Client: The target is a bacterial DUF4258 domain-containing protein.

Target sequence: MSTTILNRIRQAIREKRYLISDHALEEADSDDLRLDDILNVLRHGALDSSYTDDPRGPRYVIRGEVHEDEVDVVCRFRRDGMLLIIITVYVVD

Starting binder sequence: MILVFFRVKVTERTEREAYQAGLRHLFANYPEARGLTERELDFDVFRDPDGDWLFYALFEIPEQ

Co-folded model of the target and the binder:
């Protein structure tokens, strides 16, 4: 049975195996998004798209709702498959 | 070891130019990254919805 990418992402969040830069958090804050908002999108959101042809490995966009906005979280796993890298966050418009 | 997550937005026209600009910014901010192999320095560019390039790199440096 195949493990879905959403299950892997959610497990990484539960186990606190993720990384987000201070600059990404500052950008999110300018859109009134806190870390917990970003984590909630990853916990409860849907896989919007995946980019599996990336030579550095698959990249995923997870879409969820924060307050009244749709928010995309762009992420991938580090090469070890364990650490989730939160690359950037957007309010969708 | 400390894991560094470097990112910078760049405005170059092509993906190739964005890689080159991102690497210049990386090495200006982290000269120690110049000595890392391709296995030690994980970097890429991503085109965001606004049409800009986002360069990011992951690598480890010693704690001091």
């Amino acid at each position: 049975m195949s493990t879905t990418i959403l299950n892997r992402i959610r497990q990484a969040i539960r186990e606190k195996r993720y990384l987000i830069s201070d600059h990404a958090l500052e950008e999110a804050d300018s859109d009134d998004l806190r870390l917990d908002d970003i984590l909630n999108v990853l916990r409860h959101g849907a896989l919007d798209s995946s980019y599996t042809d990336d030579p550095r490995g698959p990249r995923y966009v997870i879409r969820g709702e924060v307050h009244e906005d749709e928010v995309d979280v762009v992420c991938r796993f580090r090469r070890d498959g364990m650490l989730l890298i939160i690359i950037t966050v957007y309010v969708v418009d | 070891m400390i894991l560094v997550f470097f990112r910078v937005k760049v405005t170059e026209r092509t993906e190739r130019e964005a890689y080159q600009a991102g690497l210049r910014h990386l090495f200006a901010n982290y000269p120690e990254a110049r000595g890392l192999t391709e296995r030690e320095l994980d970097f890429d560019v991503f085109r965001d919805p606004d049409g800009d390039w986002l360069f990011y790199a992951l690598f480890e440096i010693p704690e001091q």

Consultant: Every structure and binding outcome here is computed rather than measured.

Client: The first round is E38V, in a binder loop. Could you tell me whether it tends to improve or spoil binding?

Consultant: It tends to spoil predicted binding. Neither version has a reliable placement on the target, so contacts cannot explain why.

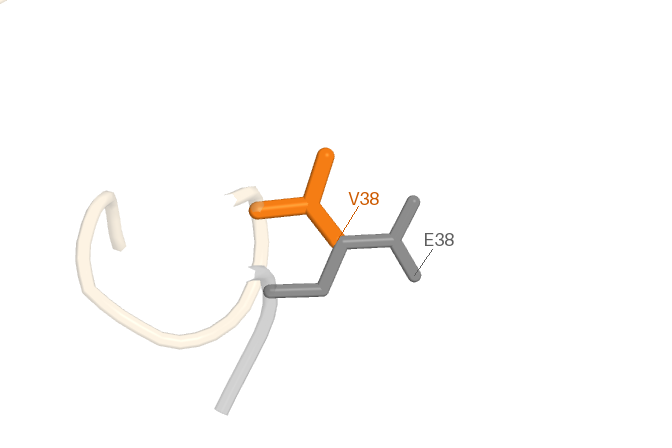
E38V, with no target residue near enough to draw; close-ups show old side chains in gray, new ones in orange and target residues in blue. These views use one predicted model apiece and draw its polar contacts as dashes; the text counts only contacts that most of the models share.

Client: Does D44G, in the binder's second strand, strengthen its hold?

Consultant: No, predicted binding gets weaker. The binder's placement remains uncertain, though glycine may make the strand too flexible.

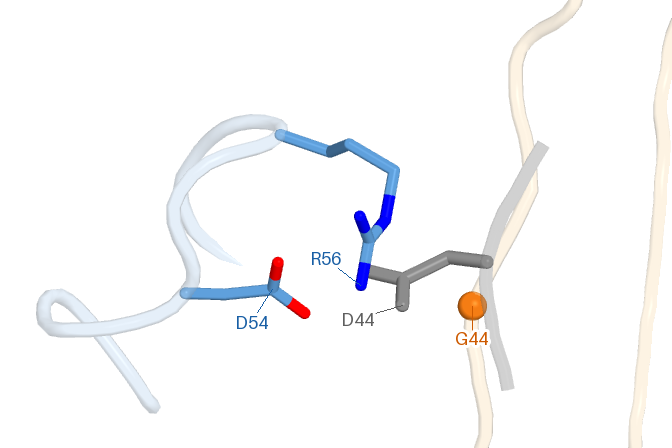
D44G, with target D54 and R56.

Client: Does Y56D, in the binder's third strand, favour binding or disfavour it?

Consultant: The predictions disfavour it. An aromatic ring gives way to a short acid, but there are no dependable contacts to interpret.

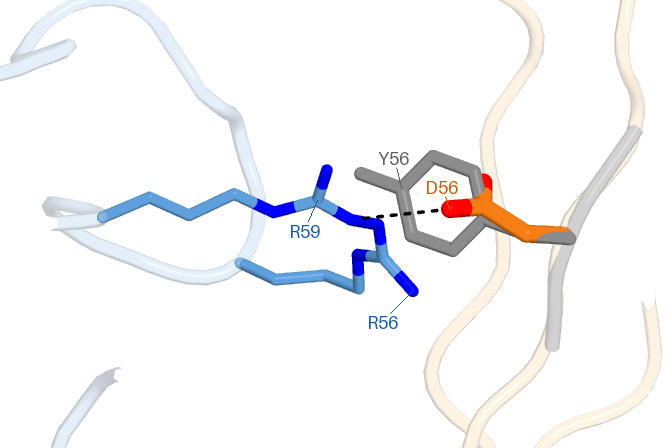
Y56D, with the old binder overlaid on the new pose, beside target R56 and R59.

Client: Does F5W, in the binder's first strand, do anything to binding at all?

Consultant: Yes, it weakens modelled binding. The larger ring leaves the docking unsettled and the reason unclear. The starting design remains the baseline.

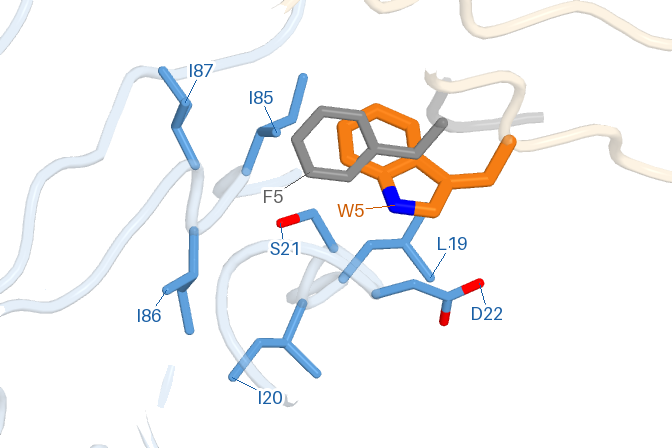
F5W, with target L19 to D22 and I85 to I87.

Client: Would F46W, in the second strand, leave the binder binding any differently from the baseline?

Consultant: Yes, far more strongly, the predictions say. The binder now takes a definite position, with W46 resting against target Y51, R59, V61 and V74. The broad indole probably covers this largely nonpolar patch better than phenylalanine can. F46W enters the baseline.

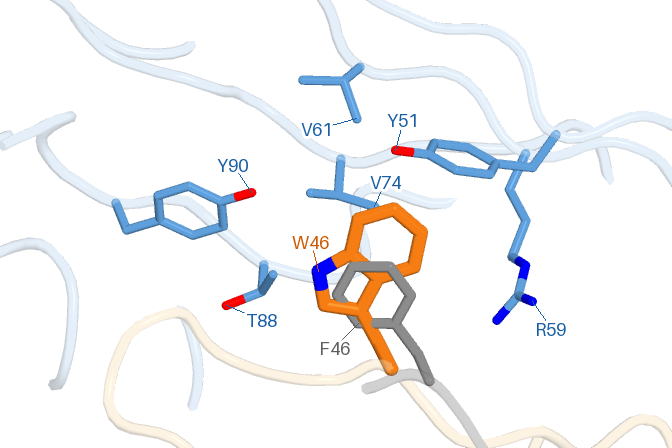
F46W, with target Y51, R59, V61 and V74.

Client: Binder L54, in the third strand, lies against target I87 and T88. Is L54G likely to gain or lose affinity?

Consultant: It is expected to lose a great deal. The binder no longer docks reliably, perhaps because glycine both removes nonpolar contact and loosens the strand.

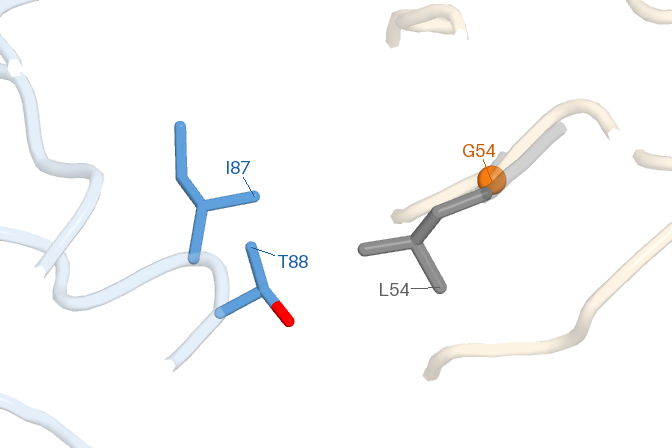
L54G, with target I87 and T88.

Client: In the binder's first strand, L3 contacts target L19 and R78, while K9 grazes target E27. Do L3F and K9M together tend to improve or spoil binding?

Consultant: They spoil predicted binding badly, leaving no settled placement. The ring may crowd its site, or the positive charge may be missed, but this round cannot separate the two.

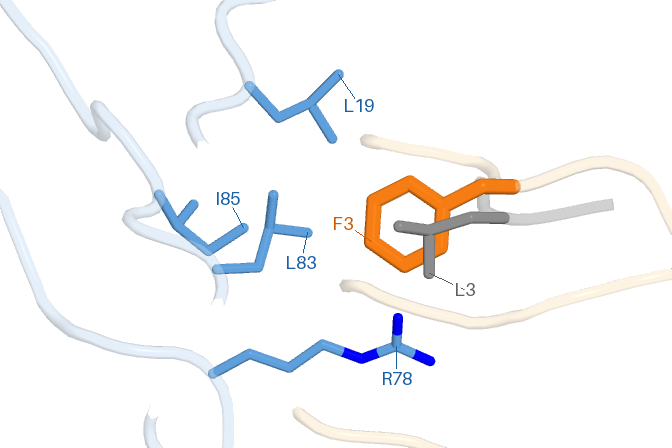
L3F, with target L19, R78, L83 and I85.

Client: Binder R7, in the first strand, forms a salt bridge with target E27, touches A24, and hydrogen-bonds to H23, T88 and the I87 backbone. Binder V45, in the second, hydrogen-bonds through its backbone to target R59. Do R7S and V45P strengthen the hold?

Consultant: No, computed binding gets weaker. S7 only brushes target S21, D22 and H23, and P45 hardly meets target R59. Binder K9 gains a salt bridge to target E27 and binder L54 reaches target H23, while binder L3 leaves target R78. Proline may distort the strand, though this pair alone cannot assign blame.

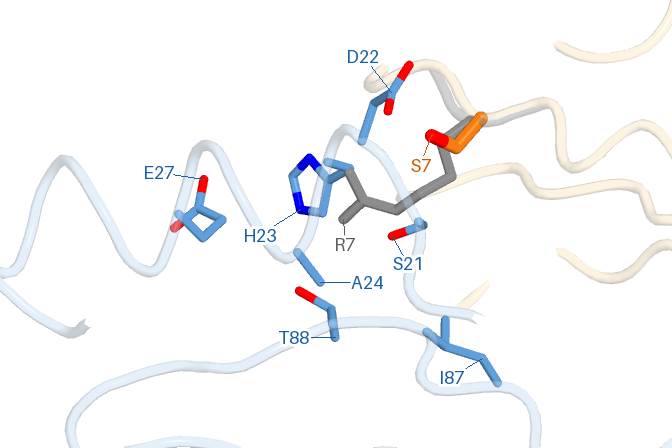
R7S, with target S21 to A24, E27, I87 and T88.

Client: In the binder's loops, R39 skims target R79 and P49 rests on target Y90. Do R39Y and P49E favour binding or disfavour it?

Consultant: They strongly disfavour predicted binding, and the docking becomes uncertain. Replacing a rigid proline beside an aromatic ring with a flexible acid could be costly, but either mutation might be responsible.

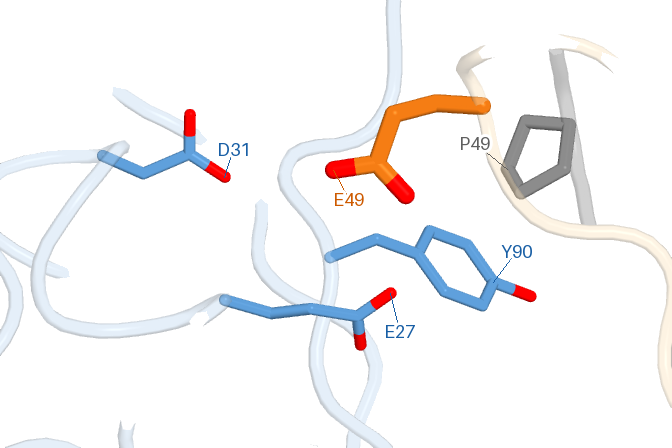
P49E, with target E27, D31 and Y90.

Client: The baseline still has R7 bonded to target H23, E27, I87 and T88. Does R7S alone do anything to binding?

Consultant: Yes, it greatly strengthens modelled binding and joins the baseline. Serine only lightly touches target S21, D22 and H23. However, binder K9 now pairs with target E27 and binder L54 settles against target H23, although binder D48 comes near the similarly charged target E27. Arginine's bulk probably obstructed a better fit despite its bonds. This also points to V45P as the liability in the earlier pair.

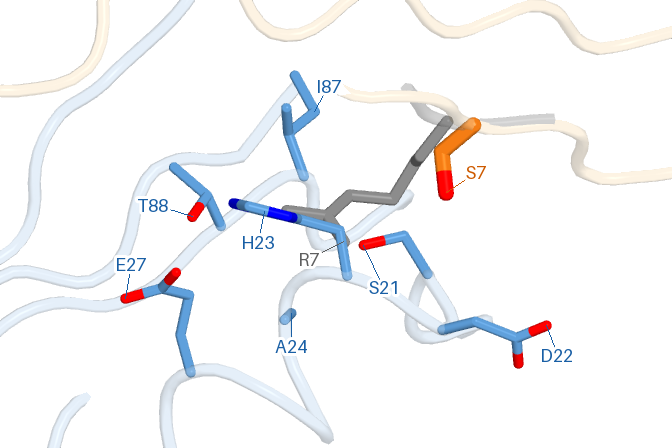
R7S, with target S21 to A24, E27, I87 and T88.

Client: Binder L54 now sits against target H23 and I87. Would L54N bind any differently from the baseline?

Consultant: Yes, far more weakly in the predictions. Asparagine keeps contact with target H23 and hydrogen-bonds to the I87 backbone, but binder Y56 loses its bond to target R59. The new polar bond seems a poor exchange for leucine's nonpolar packing.

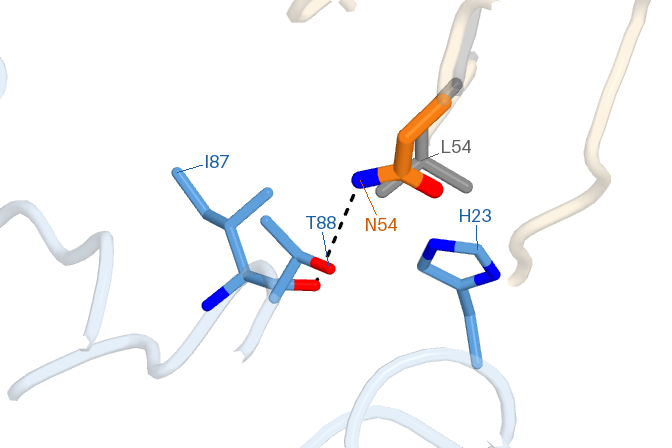
L54N, with target H23, I87 and T88.

Client: Assess L54H, replacing that same leucine beside target H23 and I87. Is it likely to gain or lose affinity?

Consultant: It is predicted to lose heavily. Histidine makes only glancing contact with target H23, E27 and T88. Binder S7 and D48 gain packing on target H23 and Y90 respectively, but binder V45 and Y56 lose their bonds to target R59. Together with glycine and asparagine, this suggests the site needs leucine's shape and nonpolar surface.

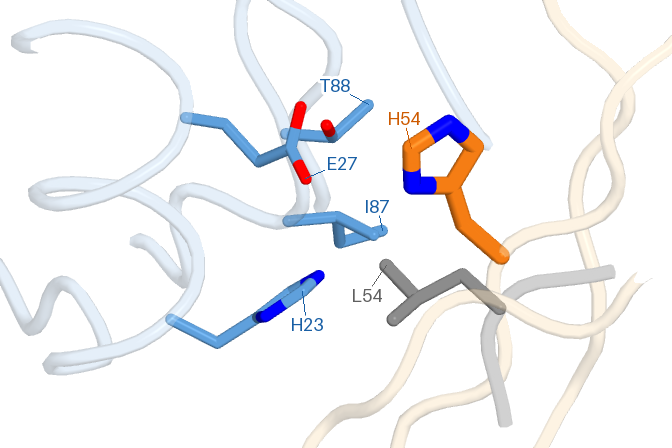
L54H, with target H23, E27, I87 and T88.

Client: Binder F43, in the second strand, lies against target R56 and makes a backbone hydrogen bond to it. Binder Y56 hydrogen-bonds to target R59 and contacts I87. Do F43H and Y56M tend to improve or spoil binding?

Consultant: They spoil computed binding severely. H43 scarcely reaches target R56, and M56 keeps only the contact with target I87. Binder E15 and Y19 pick up target R56, while binder F5 loses target I86. The lost hold on the two arginines may outweigh those gains, but neither mutation is isolated.

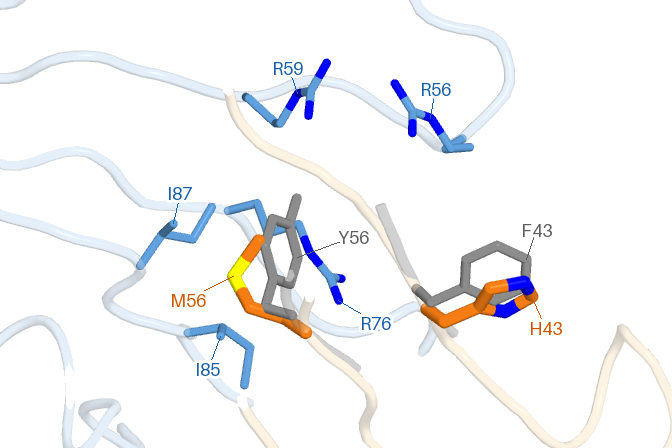
Y56M and F43H, with target R56, R59 and I87.

Client: Binder W46 covers target Y51, R59, V61 and V74. Does W46Q strengthen the hold?

Consultant: No, predicted binding weakens. Glutamine hydrogen-bonds to target R59 and touches I87, but gives up the rest of the patch. Binder K9, R39 and V45 also lose their bonds to target E27, R79 and R59 respectively. A large aromatic surface seems to suit this site better than a slim polar one.

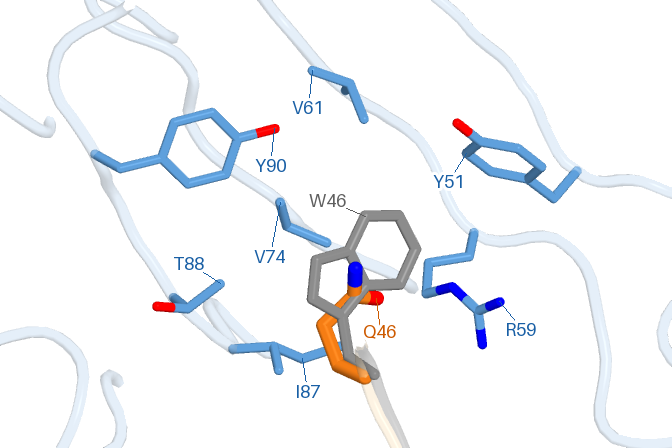
W46Q, with target Y51, R59, V61, V74 and I87.

Client: Binder Y56 bonds to target R59 and leans on I87. Does Y56L favour binding or disfavour it?

Consultant: The predictions disfavour it. Leucine still meets target I87 but has no hydroxyl to offer R59, a likely reason for the loss. Contacts also shift elsewhere: binder D42 and D44 engage target R76, binder R39 nears the positive target R79, and binder L3 and F5 lose target L19 and I86 respectively.

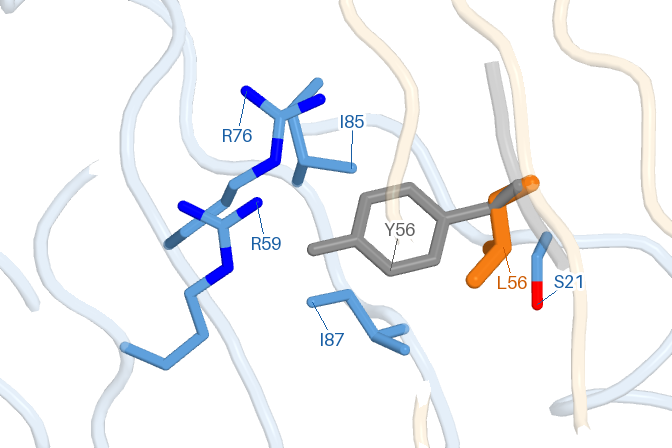
Y56L, with target R59, R76 and I87.

Client: Binder F5 contacts target L19, I20, S21, I85 and I86. Binder D44 touches target R56 and forms a salt bridge with R59, but sits near the target's negative D54. Do F5L and D44N do anything to binding?

Consultant: Yes, they strengthen predicted binding, and both enter the baseline. L5 keeps the same target partners except I86. N44 stays against target R56 and hydrogen-bonds to D54. Its salt bridge is gone, as is that between binder K9 and target E27, and binder E15 approaches target D54. Turning a repulsion into a hydrogen bond plausibly helps, but neither mutation can be credited alone.

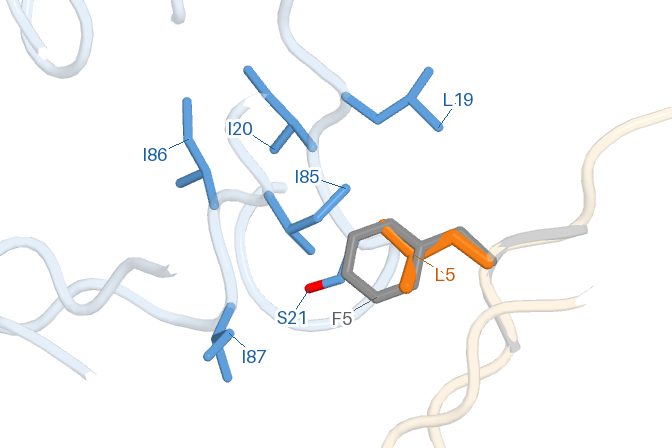
F5L, with target L19 to S21 and I85 to I87.

Client: Binder E40 is in a loop and has no consistent target contact. Would E40L bind any differently from the baseline?

Consultant: Yes, far more weakly, as modelled. Leucine finds no lasting partner either, yet binder D42 loses its salt bridge to target R79, binder F43 its packing on target R56, and binder Y56 its bond to target R59. Direct contacts do not explain this; the loop may change shape.

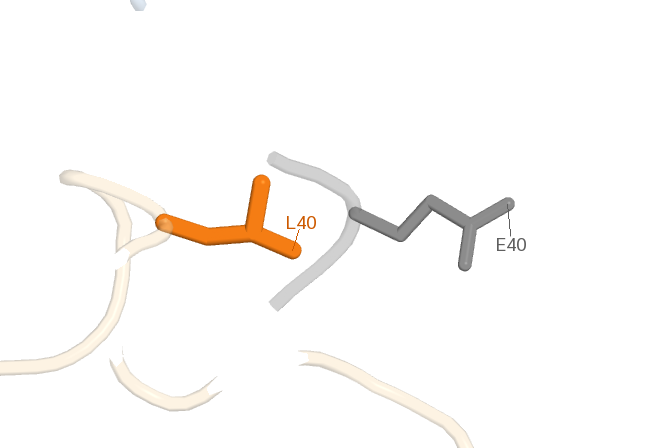
E40L, with the old binder overlaid on the new pose and no target residue near enough to draw.

Client: Which design is best overall?

Consultant: The one carrying F5L, R7S, D44N and F46W, which is predicted to bind far better than the start, with a well-defined interface.

Its sequence is: MILVLFSVKVTERTEREAYQAGLRHLFANYPEARGLTERELDFNVWRDPDGDWLFYALFEIPEQ

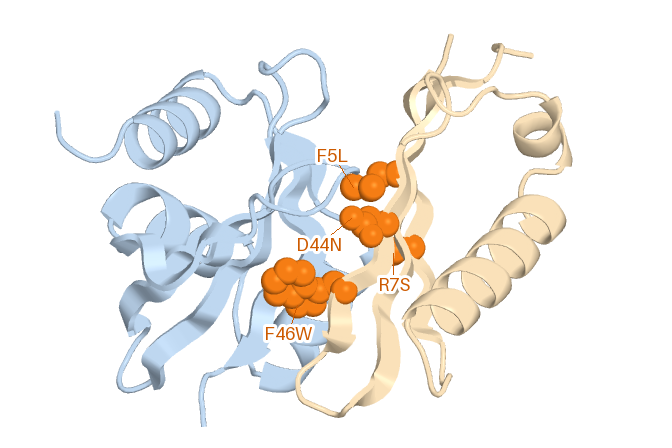
The final complex, with the target pale blue, the binder pale orange and side chains that differ from the start as orange spheres.

Client: What does this target want from a binder?

Consultant: The predictions favour strands that present well-fitted nonpolar side chains. The clearest preferences are tryptophan at binder position 46, over target Y51, R59, V61 and V74, and leucine at 54, against target H23, I87 and T88. Tyrosine at binder position 56 supplies both packing on target I87 and a hydrogen bond to R59. At binder position 7, small serine is preferred to arginine, and L5 with N44 is favoured as a pair.

Around these, binder L3, L5 and L58 cover the region of target L19, R78 and I85, and binder P49 meets target Y90. Binder D42 pairs with target R76 and R79, and binder E60 with target R78, though no round changes those two acids.

The predictions argue against glycine or polar residues at binder position 54, proline at 45, glutamine at 46 and leucine at 56. They also favour keeping binder E40, even though it has no steady contact with the target.